The starting design is a 93-residue, four-helix minibinder that lies against a mostly helical face of its target, a DUF86 domain-containing protein from Thermoanaerobacterales.

Target: MIDIAFHISSKAFNKAPVDGRDAFTTLAQNGVLKEENLLTYLKMIAFRNKIVHGYQSIEDEKILEIAKNNISDFNNFINEILTFINN

Starting design: SKKVRIMNQLIGFLADISEEAAKLVSNYGGGSKEELKKLFIEIVLKRFKKLGFSDEELKEFKKKVEKLFEEGEVEKINELIVEYALKKIEKNS

Predicted complex (target, then binder):
């Protein structure tokens, strides 16, 4: 269980999960997104809220590699959406 | 560093588009695929305008995307979005 998802569910106690995450899950359940990619896409969206600060020495090369992998995940998601839209 | 900052801005841009696109398509209940294309393009143009693209540049981008949709070249649409965003973010930095 993702910590962010748990917080949102606890806050709303008698409510459905947050709309943004519901949208991704709905798309996977309806075959717009591959189910095997759903967790990756949820993680890529959650990562956006984690900004690398300059407080500590972090190798630029490692940060850039992580960023490129994140961008690849966004590319895969957008391609699945566009394939659906143009089908 | 500057490279890291640019990549974080690109990630934020793509994440914003991805969330809006997911909401658009997940709420698709009776609209046409042509309307979805139009609304998806509007999502991207809105974000490009926030990055500082001019109306003339937005018209050019829209025309290219519409042609790529007609040609079935959806992977090239994605490449175009990333290319435009990255180039503008680099110029702004």
């Amino acid at each position: 269980m993702i910590d962010i998802a748990f917080h949102i569910s606890s806050k709303a106690f008698n409510k459905a999960p947050v709309d943004g995450r519901d949208a991704f899950t709905t798309l996977a359940q309806n075959g717009v997104l591959k189910e095997e990619n759903l967790l990756t896409y949820l993680k890529m969206i959650a990562f956006r809220n984690k900004i690398v600060h300059g407080y500590q020495s972090i190798e630029d090369e490692k940060i850039l590699e992580i960023a490129k992998n994140n961008i690849s995940d966004f590319n895969n998601f957008i391609n699945e959406i566009l394939t659906f839209i143009n089908n | 560093s500057k490279k890291v900052r640019i990549m974080n801005q690109l990630i934020g841009f793509l994440a914003d588009i991805s969330e809006e696109a997911a909401k658009l398509v997940s709420n698709y209940g009776g609209g046409s695929k042509e309307e979805l294309k139009k609304l998806f393009i509007e999502i991207v143009l809105k974000r490009f305008k926030k990055l500082g693209f001019s109306d003339e540049e937005l018209k050019e981008f829209k025309k290219k995307v519409e042609k790529l949709f007609e040609e079935g070249e959806v992977e090239k649409i994605n490449e175009l979005i990333v290319e435009y965003a990255l180039k503008k973010i680099e110029k702004n930095s």

The binder's first helix runs from target Asp60 and Leu64, past Ile71 and Phe74, to Phe24 and Leu27, forming salt bridges with target Arg48 along the way. Its other helices gather around target Leu82, Ile85 and Asn86. Every structure and outcome here is computed, not measured. Each mutant carries substitutions in the binder and is compared with the working design, the best one so far.

The first mutant is V25F/Y28K/L36F. Val25 nestles among target Leu27, Val32, Ile81, Phe84 and Ile85, while Tyr28 and Leu36 lean on target Phe84 and Ile85, respectively. Predicted affinity decreases. Phe25 keeps only the isoleucines, Lys28 finds no lasting partner, and Phe36 stays on target Ile85. A ring may be too bulky for the hollow that valine fills.

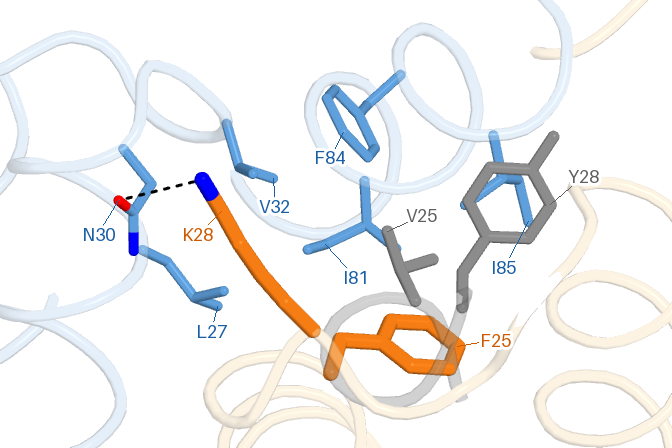
V25F and Y28K near target Leu27, Ile81, Phe84 and Ile85, with old side chains gray, new ones orange and target residues blue. Throughout, dashed lines are the polar contacts of just the one model drawn; the description keeps to bonds found in a majority of the models.

In A22W/V74Y, Ala22 starts against target Phe24, and Val74 against target Leu82 and Asn86. The predicted loss is large. The binder can no longer be placed reliably, so there are no contacts to interpret, though tryptophan plausibly overfills alanine's space.

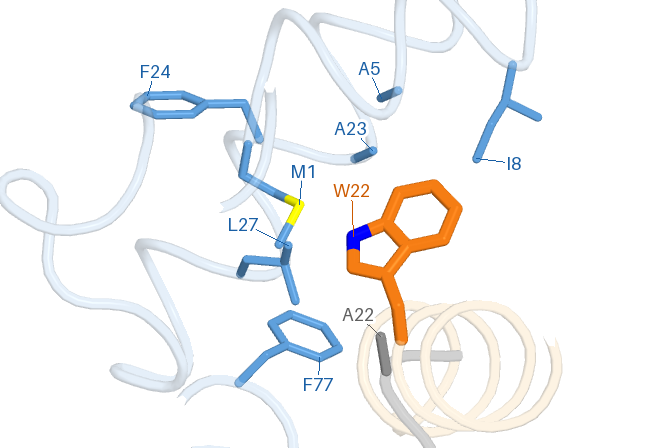
A22W among target Ala23, Phe24, Leu27 and Phe77.

N8E/K59R replaces Asn8, which grazes target Val52, and Lys59, which has no lasting target contact. The modelled interface improves, and this becomes the working design. Glu8 now rests on target Ile51 while Arg59 remains unengaged, making position 8 the likelier contributor.

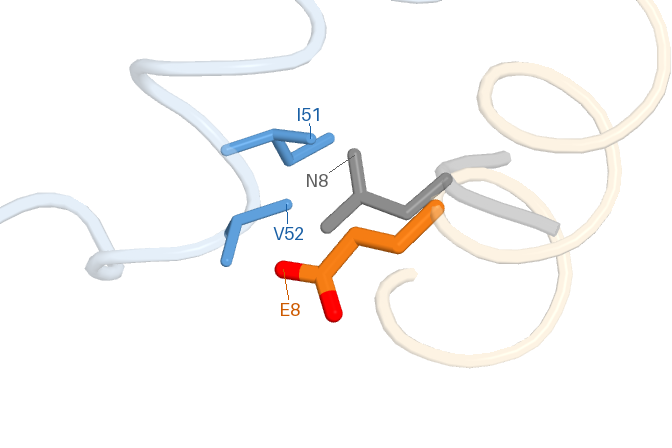
N8E beside target Ile51 and Val52.

L10M/L36Q exchanges leucines that touch target Ile71 and Ile85, respectively. Predicted affinity is essentially unchanged, and the working design stays. Met10 only brushes its partner, Gln36 keeps its own, and binder Ser26 loses target Thr26. Neither leucine seems essential.

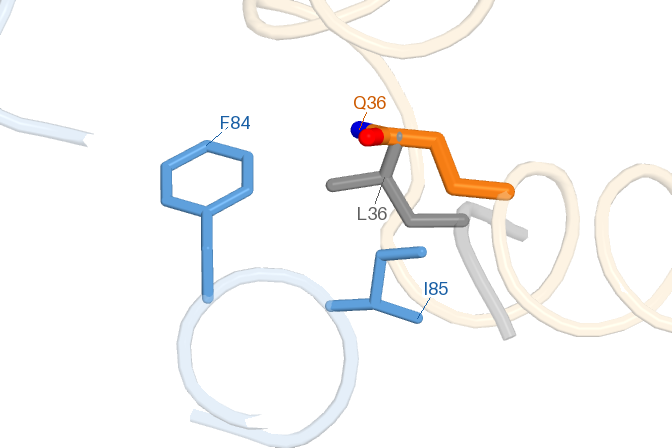
L36Q next to target Phe84 and Ile85.

Next is G12V/E19L/R47H. Gly12 scarcely reaches target Arg48, Glu19 forms a salt bridge with that arginine and touches target Ile45, and Arg47 has no stable target partner. The mutant is predicted to stabilize the complex and is carried forward. Val12 meets target Arg48, Ile51 and Val52, and Leu19 lies against target Gly20 and Ile45. Binder Glu8 also gains a hydrogen bond to target Tyr55. Together these probably outweigh the lost salt bridge and reduced contact with target Ile71.

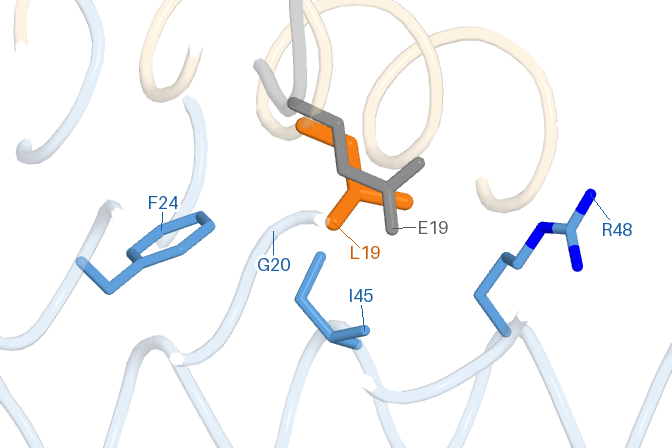
E19L with target Gly20, Phe24, Ile45 and Arg48.

K33W/I77V alters Lys33, which lies along target Phe84 and Ile85 and hydrogen-bonds to the target backbone at Phe84 and Asn87, and Ile77, which touches target Leu82. Predicted binding holds level, and neither substitution is kept. Both new residues retain the nonpolar contacts. Tryptophan's broad surface may offset the missing hydrogen bonds.

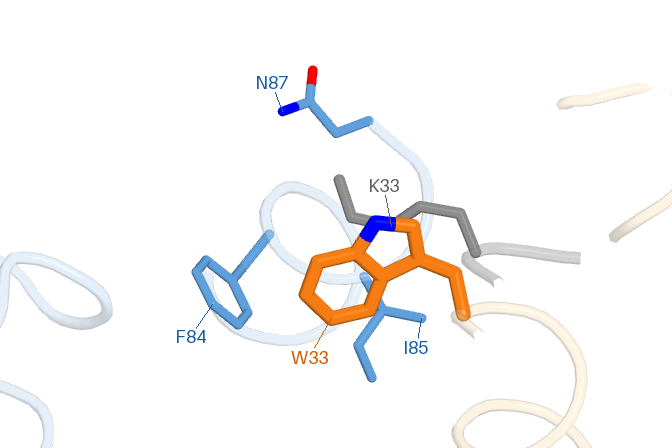
K33W beside target Phe84, Ile85 and Asn87.

In E8A/F69N, the outgoing Glu8 contacts target Ile51 and Tyr55, and Phe69 covers target Leu82 and Asn86. The modelled interface deteriorates. Ala8 touches the same neighbors without the hydrogen bond, and Asn69 merely skims target Asn86, giving up both packing and a backbone hydrogen bond. Either loss could be responsible.

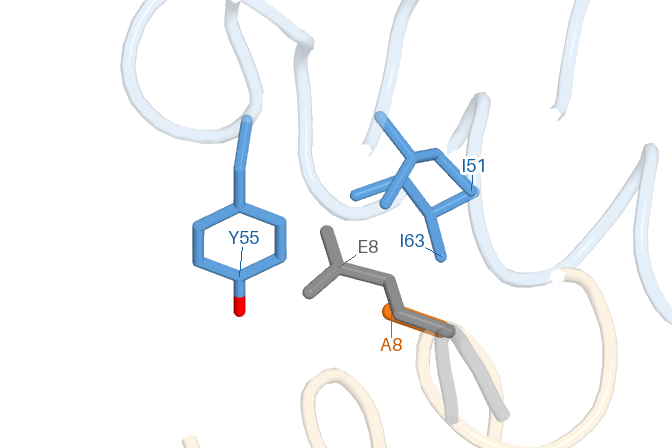
E8A near target Ile51, Tyr55 and Ile63.

A15G/N78V changes Ala15, which sits on target Arg48, and Asn78, which touches target Ile78 and hydrogen-bonds to the backbone of target Asn75. Predicted affinity increases, and both substitutions join the working design. Val78 fits against target Asn75, Ile78 and Asn79. Gly15 makes only faint contacts, but binder Ile11 gains target Arg48 and Phe74, and binder Met7 regains target Ile71. Valine's packing may help, or removing a methyl group may let the first helix settle.

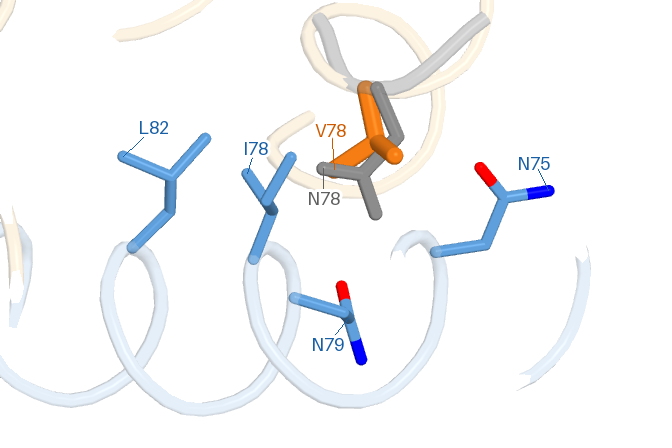
N78V among target Asn75, Ile78, Asn79 and Leu82.

K3A/E75M removes two charges. Lys3 rests on target Leu64 near the similarly charged target Lys68, and Glu75 just reaches target Asn79. The prediction hardly moves, so the pair is set aside. Ala3 retains the leucine contact and Met75 settles on the asparagine. The charge repulsion apparently costs little.

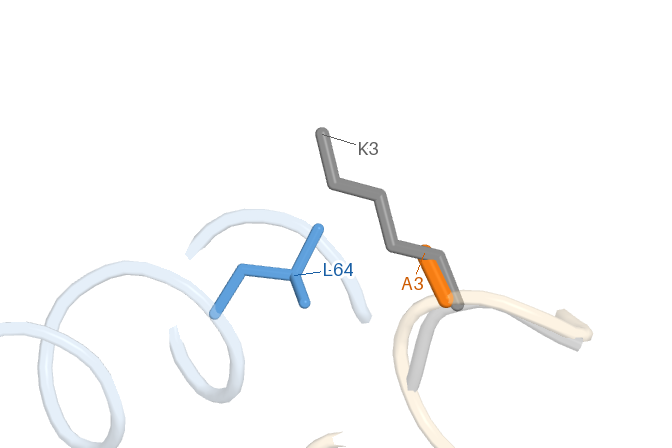
K3A beside target Leu64.

With K23M/V74Q, the residues replaced are Lys23, in glancing contact with target Gly20 and Ala23, and Val74, on target Leu82 and Asn86. There is no clear predicted gain or loss, and the working design stands. Met23 lies on target Asp19 and Ala23, and Gln74 keeps valine's partners, suggesting that this site accepts a neutral polar side chain.

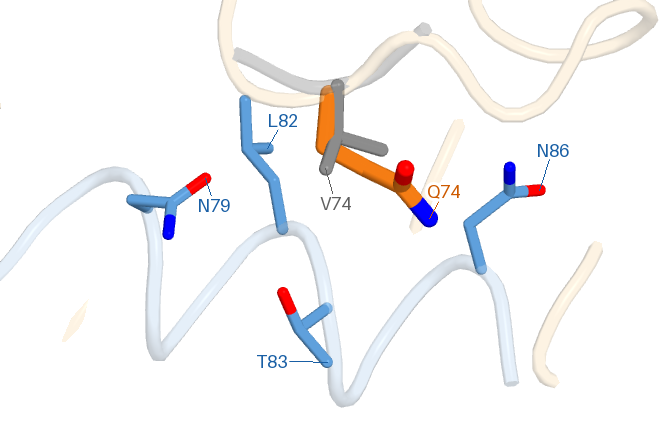
V74Q with target Asn79, Leu82, Thr83 and Asn86.

L14W/S18W/K23V concerns the first helix. Leu14 touches target Phe74, Ser18 touches target Phe74 and Phe77, and Lys23 skirts target Gly20 and Ala23. The mutant is predicted to destabilize the complex severely. Both tryptophans keep the aromatic partners and add target Ile78, and Trp14 hydrogen-bonds to target Asn75, while Val23 disengages. However, binder Met7, Ile11 and Leu19 each lose a partner, so the large rings may disturb the seating of the whole helix.

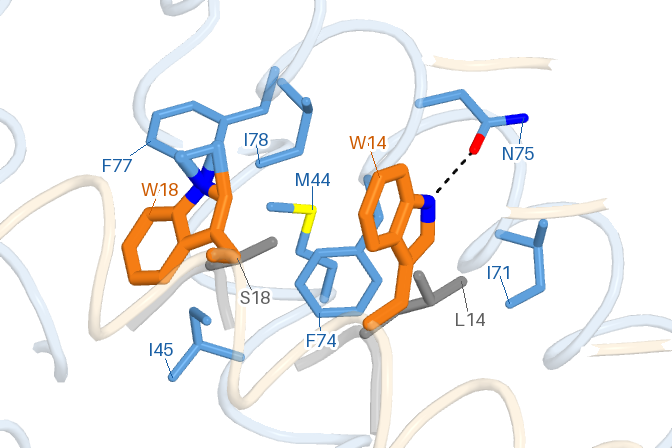
S18W and L14W near target Phe74, Asn75, Phe77 and Ile78.

In L19S/V25W/K37T, Leu19 initially spans target Gly20, Ile45 and Arg48, Val25 occupies its nonpolar hollow, and Lys37 lies on target Ile85 and hydrogen-bonds to target Asn86. The result is a predicted loss. The binder shifts, leaving Ser19 with faint contacts, Trp25 on target Phe77 and Ile81, and Thr37 without a stable partner. Crowding at one site and lost packing at the others could all contribute.

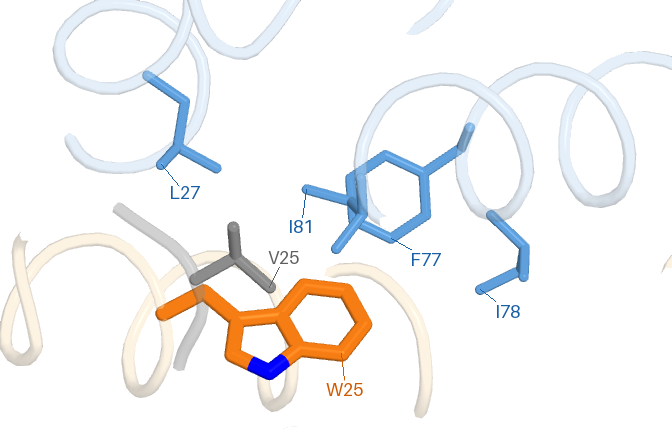
V25W near target Leu27, Phe77 and Ile81, with the old binder superimposed on the new pose.

L10F/V12I enlarges Leu10, on target Ile71, and Val12, on target Ile51 and Val52. The modelled interface is about as good as before, and the mutant is not adopted. Both residues keep the same partners, so extra nonpolar bulk seems tolerated here but unrewarded.

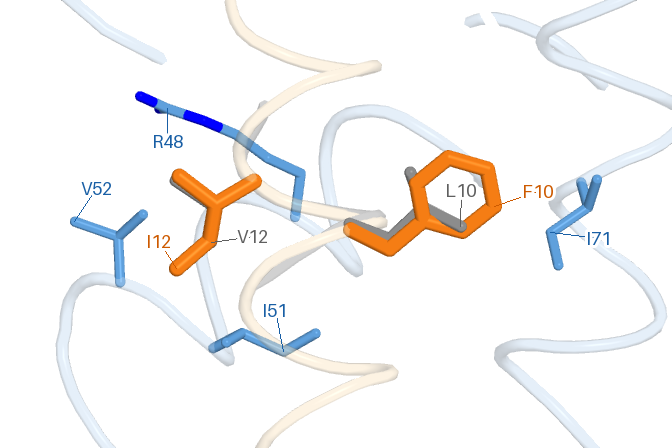
V12I and L10F with target Arg48, Ile51, Val52 and Ile71.

S26V/K38E replaces Ser26, which contacts target Ala23, Thr26 and Leu27, and Lys38, which has no regular target partner. Predicted affinity stays much the same, as does the choice of working design. Val26 inherits serine's neighbors and Glu38 remains unengaged. Compact shape may matter more than polarity at position 26.

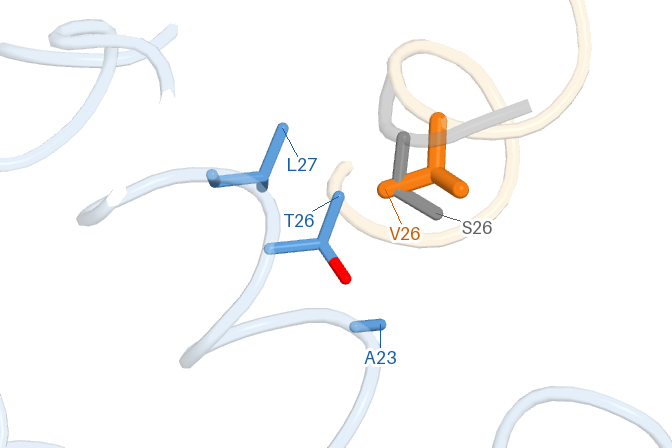
S26V against target Ala23, Thr26 and Leu27.

R5L/E8P/V25L involves Arg5, free of lasting target contacts, Glu8, bonded to target Tyr55, and Val25, among target Leu27, Ile81, Phe84 and Ile85. It is predicted to impair binding. Leu5 stays free and Leu25 keeps valine's partners, but Pro8 loses the tyrosine and binder Ser1 loses a hydrogen bond to target Asp60. Proline, lacking a backbone NH, may also distort the helix.

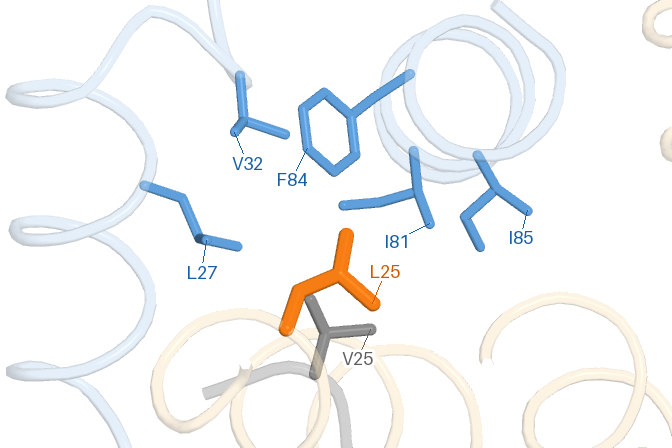
V25L among target Leu27, Val32, Ile81, Phe84 and Ile85.

E8Q/A22L/L36Y changes the residues facing target Tyr55, Phe24 and Ile85, respectively. Predicted affinity falls. Gln8 retains only target Ile51, and Tyr36 stays on target Ile85. Leu22 spreads onto target Ala23, Leu27 and Phe77, while binder Ser26 loses the first two of these. The leucine may be displacing a neighbor, compounding the lost hydrogen bond at position 8.

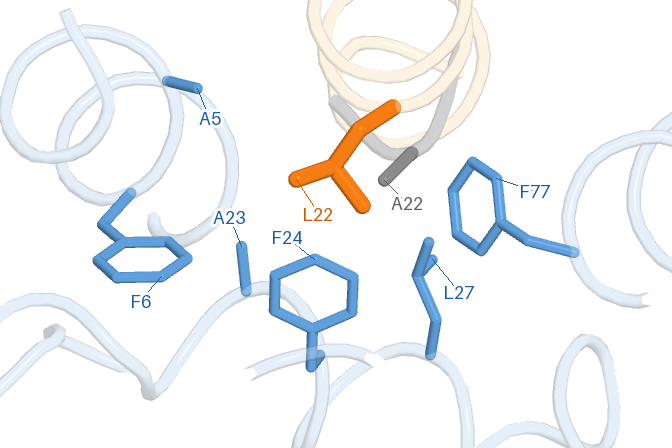
A22L beside target Ala23, Phe24, Leu27 and Phe77.

In V12R/L19F/V74E, Val12 begins on target Ile51 and Val52, Leu19 on target Gly20, Ile45 and Arg48, and Val74 on target Leu82 and Asn86. The modelled interface deteriorates sharply. Arg12 makes only glancing contacts, Phe19 lies against target Phe6, Phe24 and Ile45, and Glu74 adds a hydrogen bond to target Asn86. Binder Ile11 loses target Phe47 and Phe74. A long, charged arginine probably suits valine's nonpolar patch poorly, though the other substitutions may share the blame.

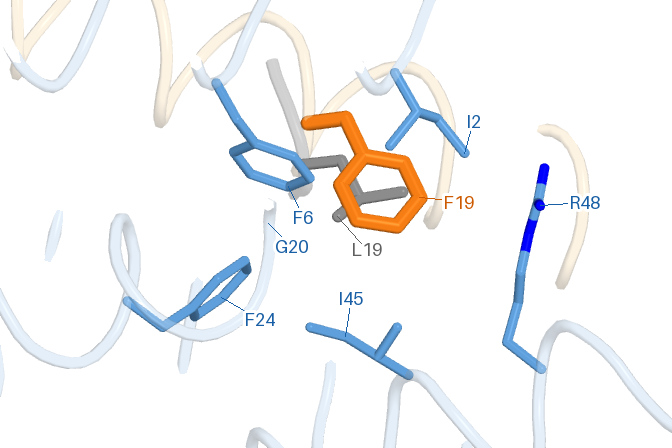
L19F with target Phe6, Gly20, Phe24, Ile45 and Arg48.

E8A/L19A trims Glu8, on target Ile51 and Tyr55, and Leu19, on target Gly20, Ile45 and Arg48. This is predicted to destabilize the complex. Ala8 again keeps its neighbors but lacks the hydrogen bond, and Ala19 only brushes target Phe24. Contacts also loosen at binder Ser1, Lys3 and Met7, suggesting that one or both longer side chains help anchor the helix.

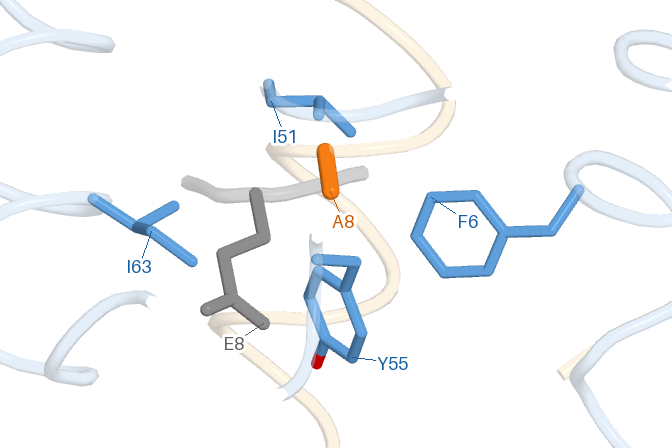
E8A with target Ile51, Tyr55 and Ile63.

I11M/L36F/E75Q replaces Ile11, enclosed by target Phe47, Arg48, Ile51, Ala67, Asn70 and Phe74, along with Leu36, on target Ile85, and Glu75, at the edge of target Asn79. Predicted affinity decreases. Met11 gains target Ile71 but loses target Arg48 and Phe74, Phe36 keeps leucine's partner, and Gln75 hydrogen-bonds to target Asn75 and Asn79. Flexible methionine may fill the pocket less well than branched isoleucine, although the ring at position 36 could also be costly.

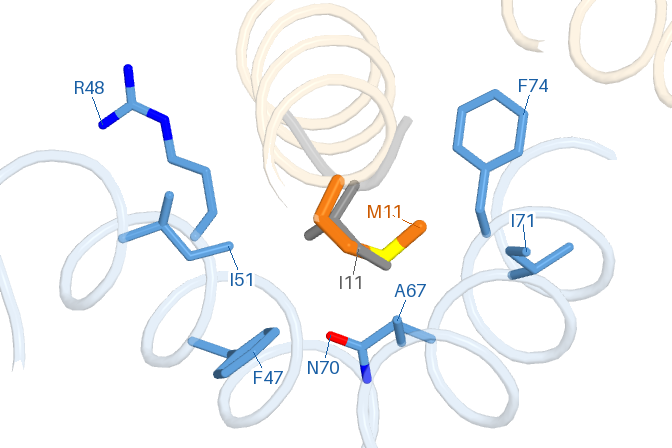
I11M among target Phe47, Arg48, Ile51, Ala67, Asn70, Ile71 and Phe74.

The best design overall carries N8E/G12V/A15G/E19L/R47H/K59R/N78V. Its interface is modelled with confidence and represents a large predicted gain over the start.

Final design: SKKVRIMEQLIVFLGDISLEAAKLVSNYGGGSKEELKKLFIEIVLKHFKKLGFSDEELREFKKKVEKLFEEGEVEKIVELIVEYALKKIEKNS

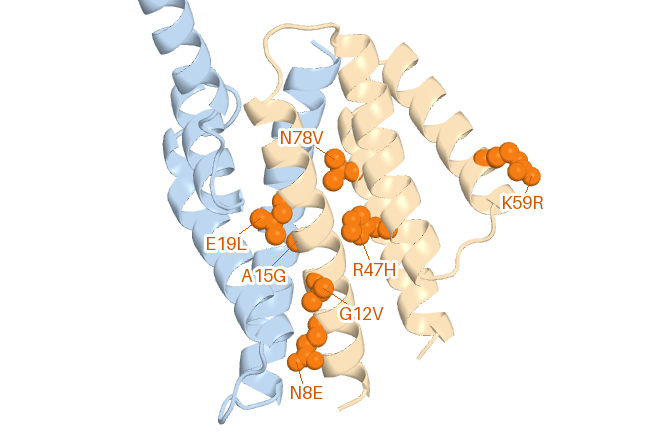
The final complex, with the target pale blue, the binder pale orange and side chains that differ from the start as orange spheres.

Against this target, the predictions favor a closely seated first helix with medium-sized nonpolar side chains: Ile11 in the pocket by target Phe47 and Phe74, valine or isoleucine at 12 on target Ile51 and Val52, Leu19 by target Ile45, and Val25 among target Leu27, Ile81, Phe84 and Ile85. Polar support comes from binder Glu8, bonded to target Tyr55, and binder Asp16, paired with target Arg48. On the other helices, the favored design keeps Lys37 and Phe69 against target Asn86 and places Val78 on target Ile78. Binder positions 15, 18 and 22 stay small, while 3, 10, 26 and 33 appear more forgiving.

Because the substitutions come in groups, the warnings are inferences. The predictions disfavor bulky rings at binder positions 14, 18 and 36, enlargement at 22 or 25, arginine at 12, a very small or aromatic residue at 19, and replacement of Glu8 or Ile11. Extra contacts from a larger side chain seem to be worth little when its neighbors lose theirs.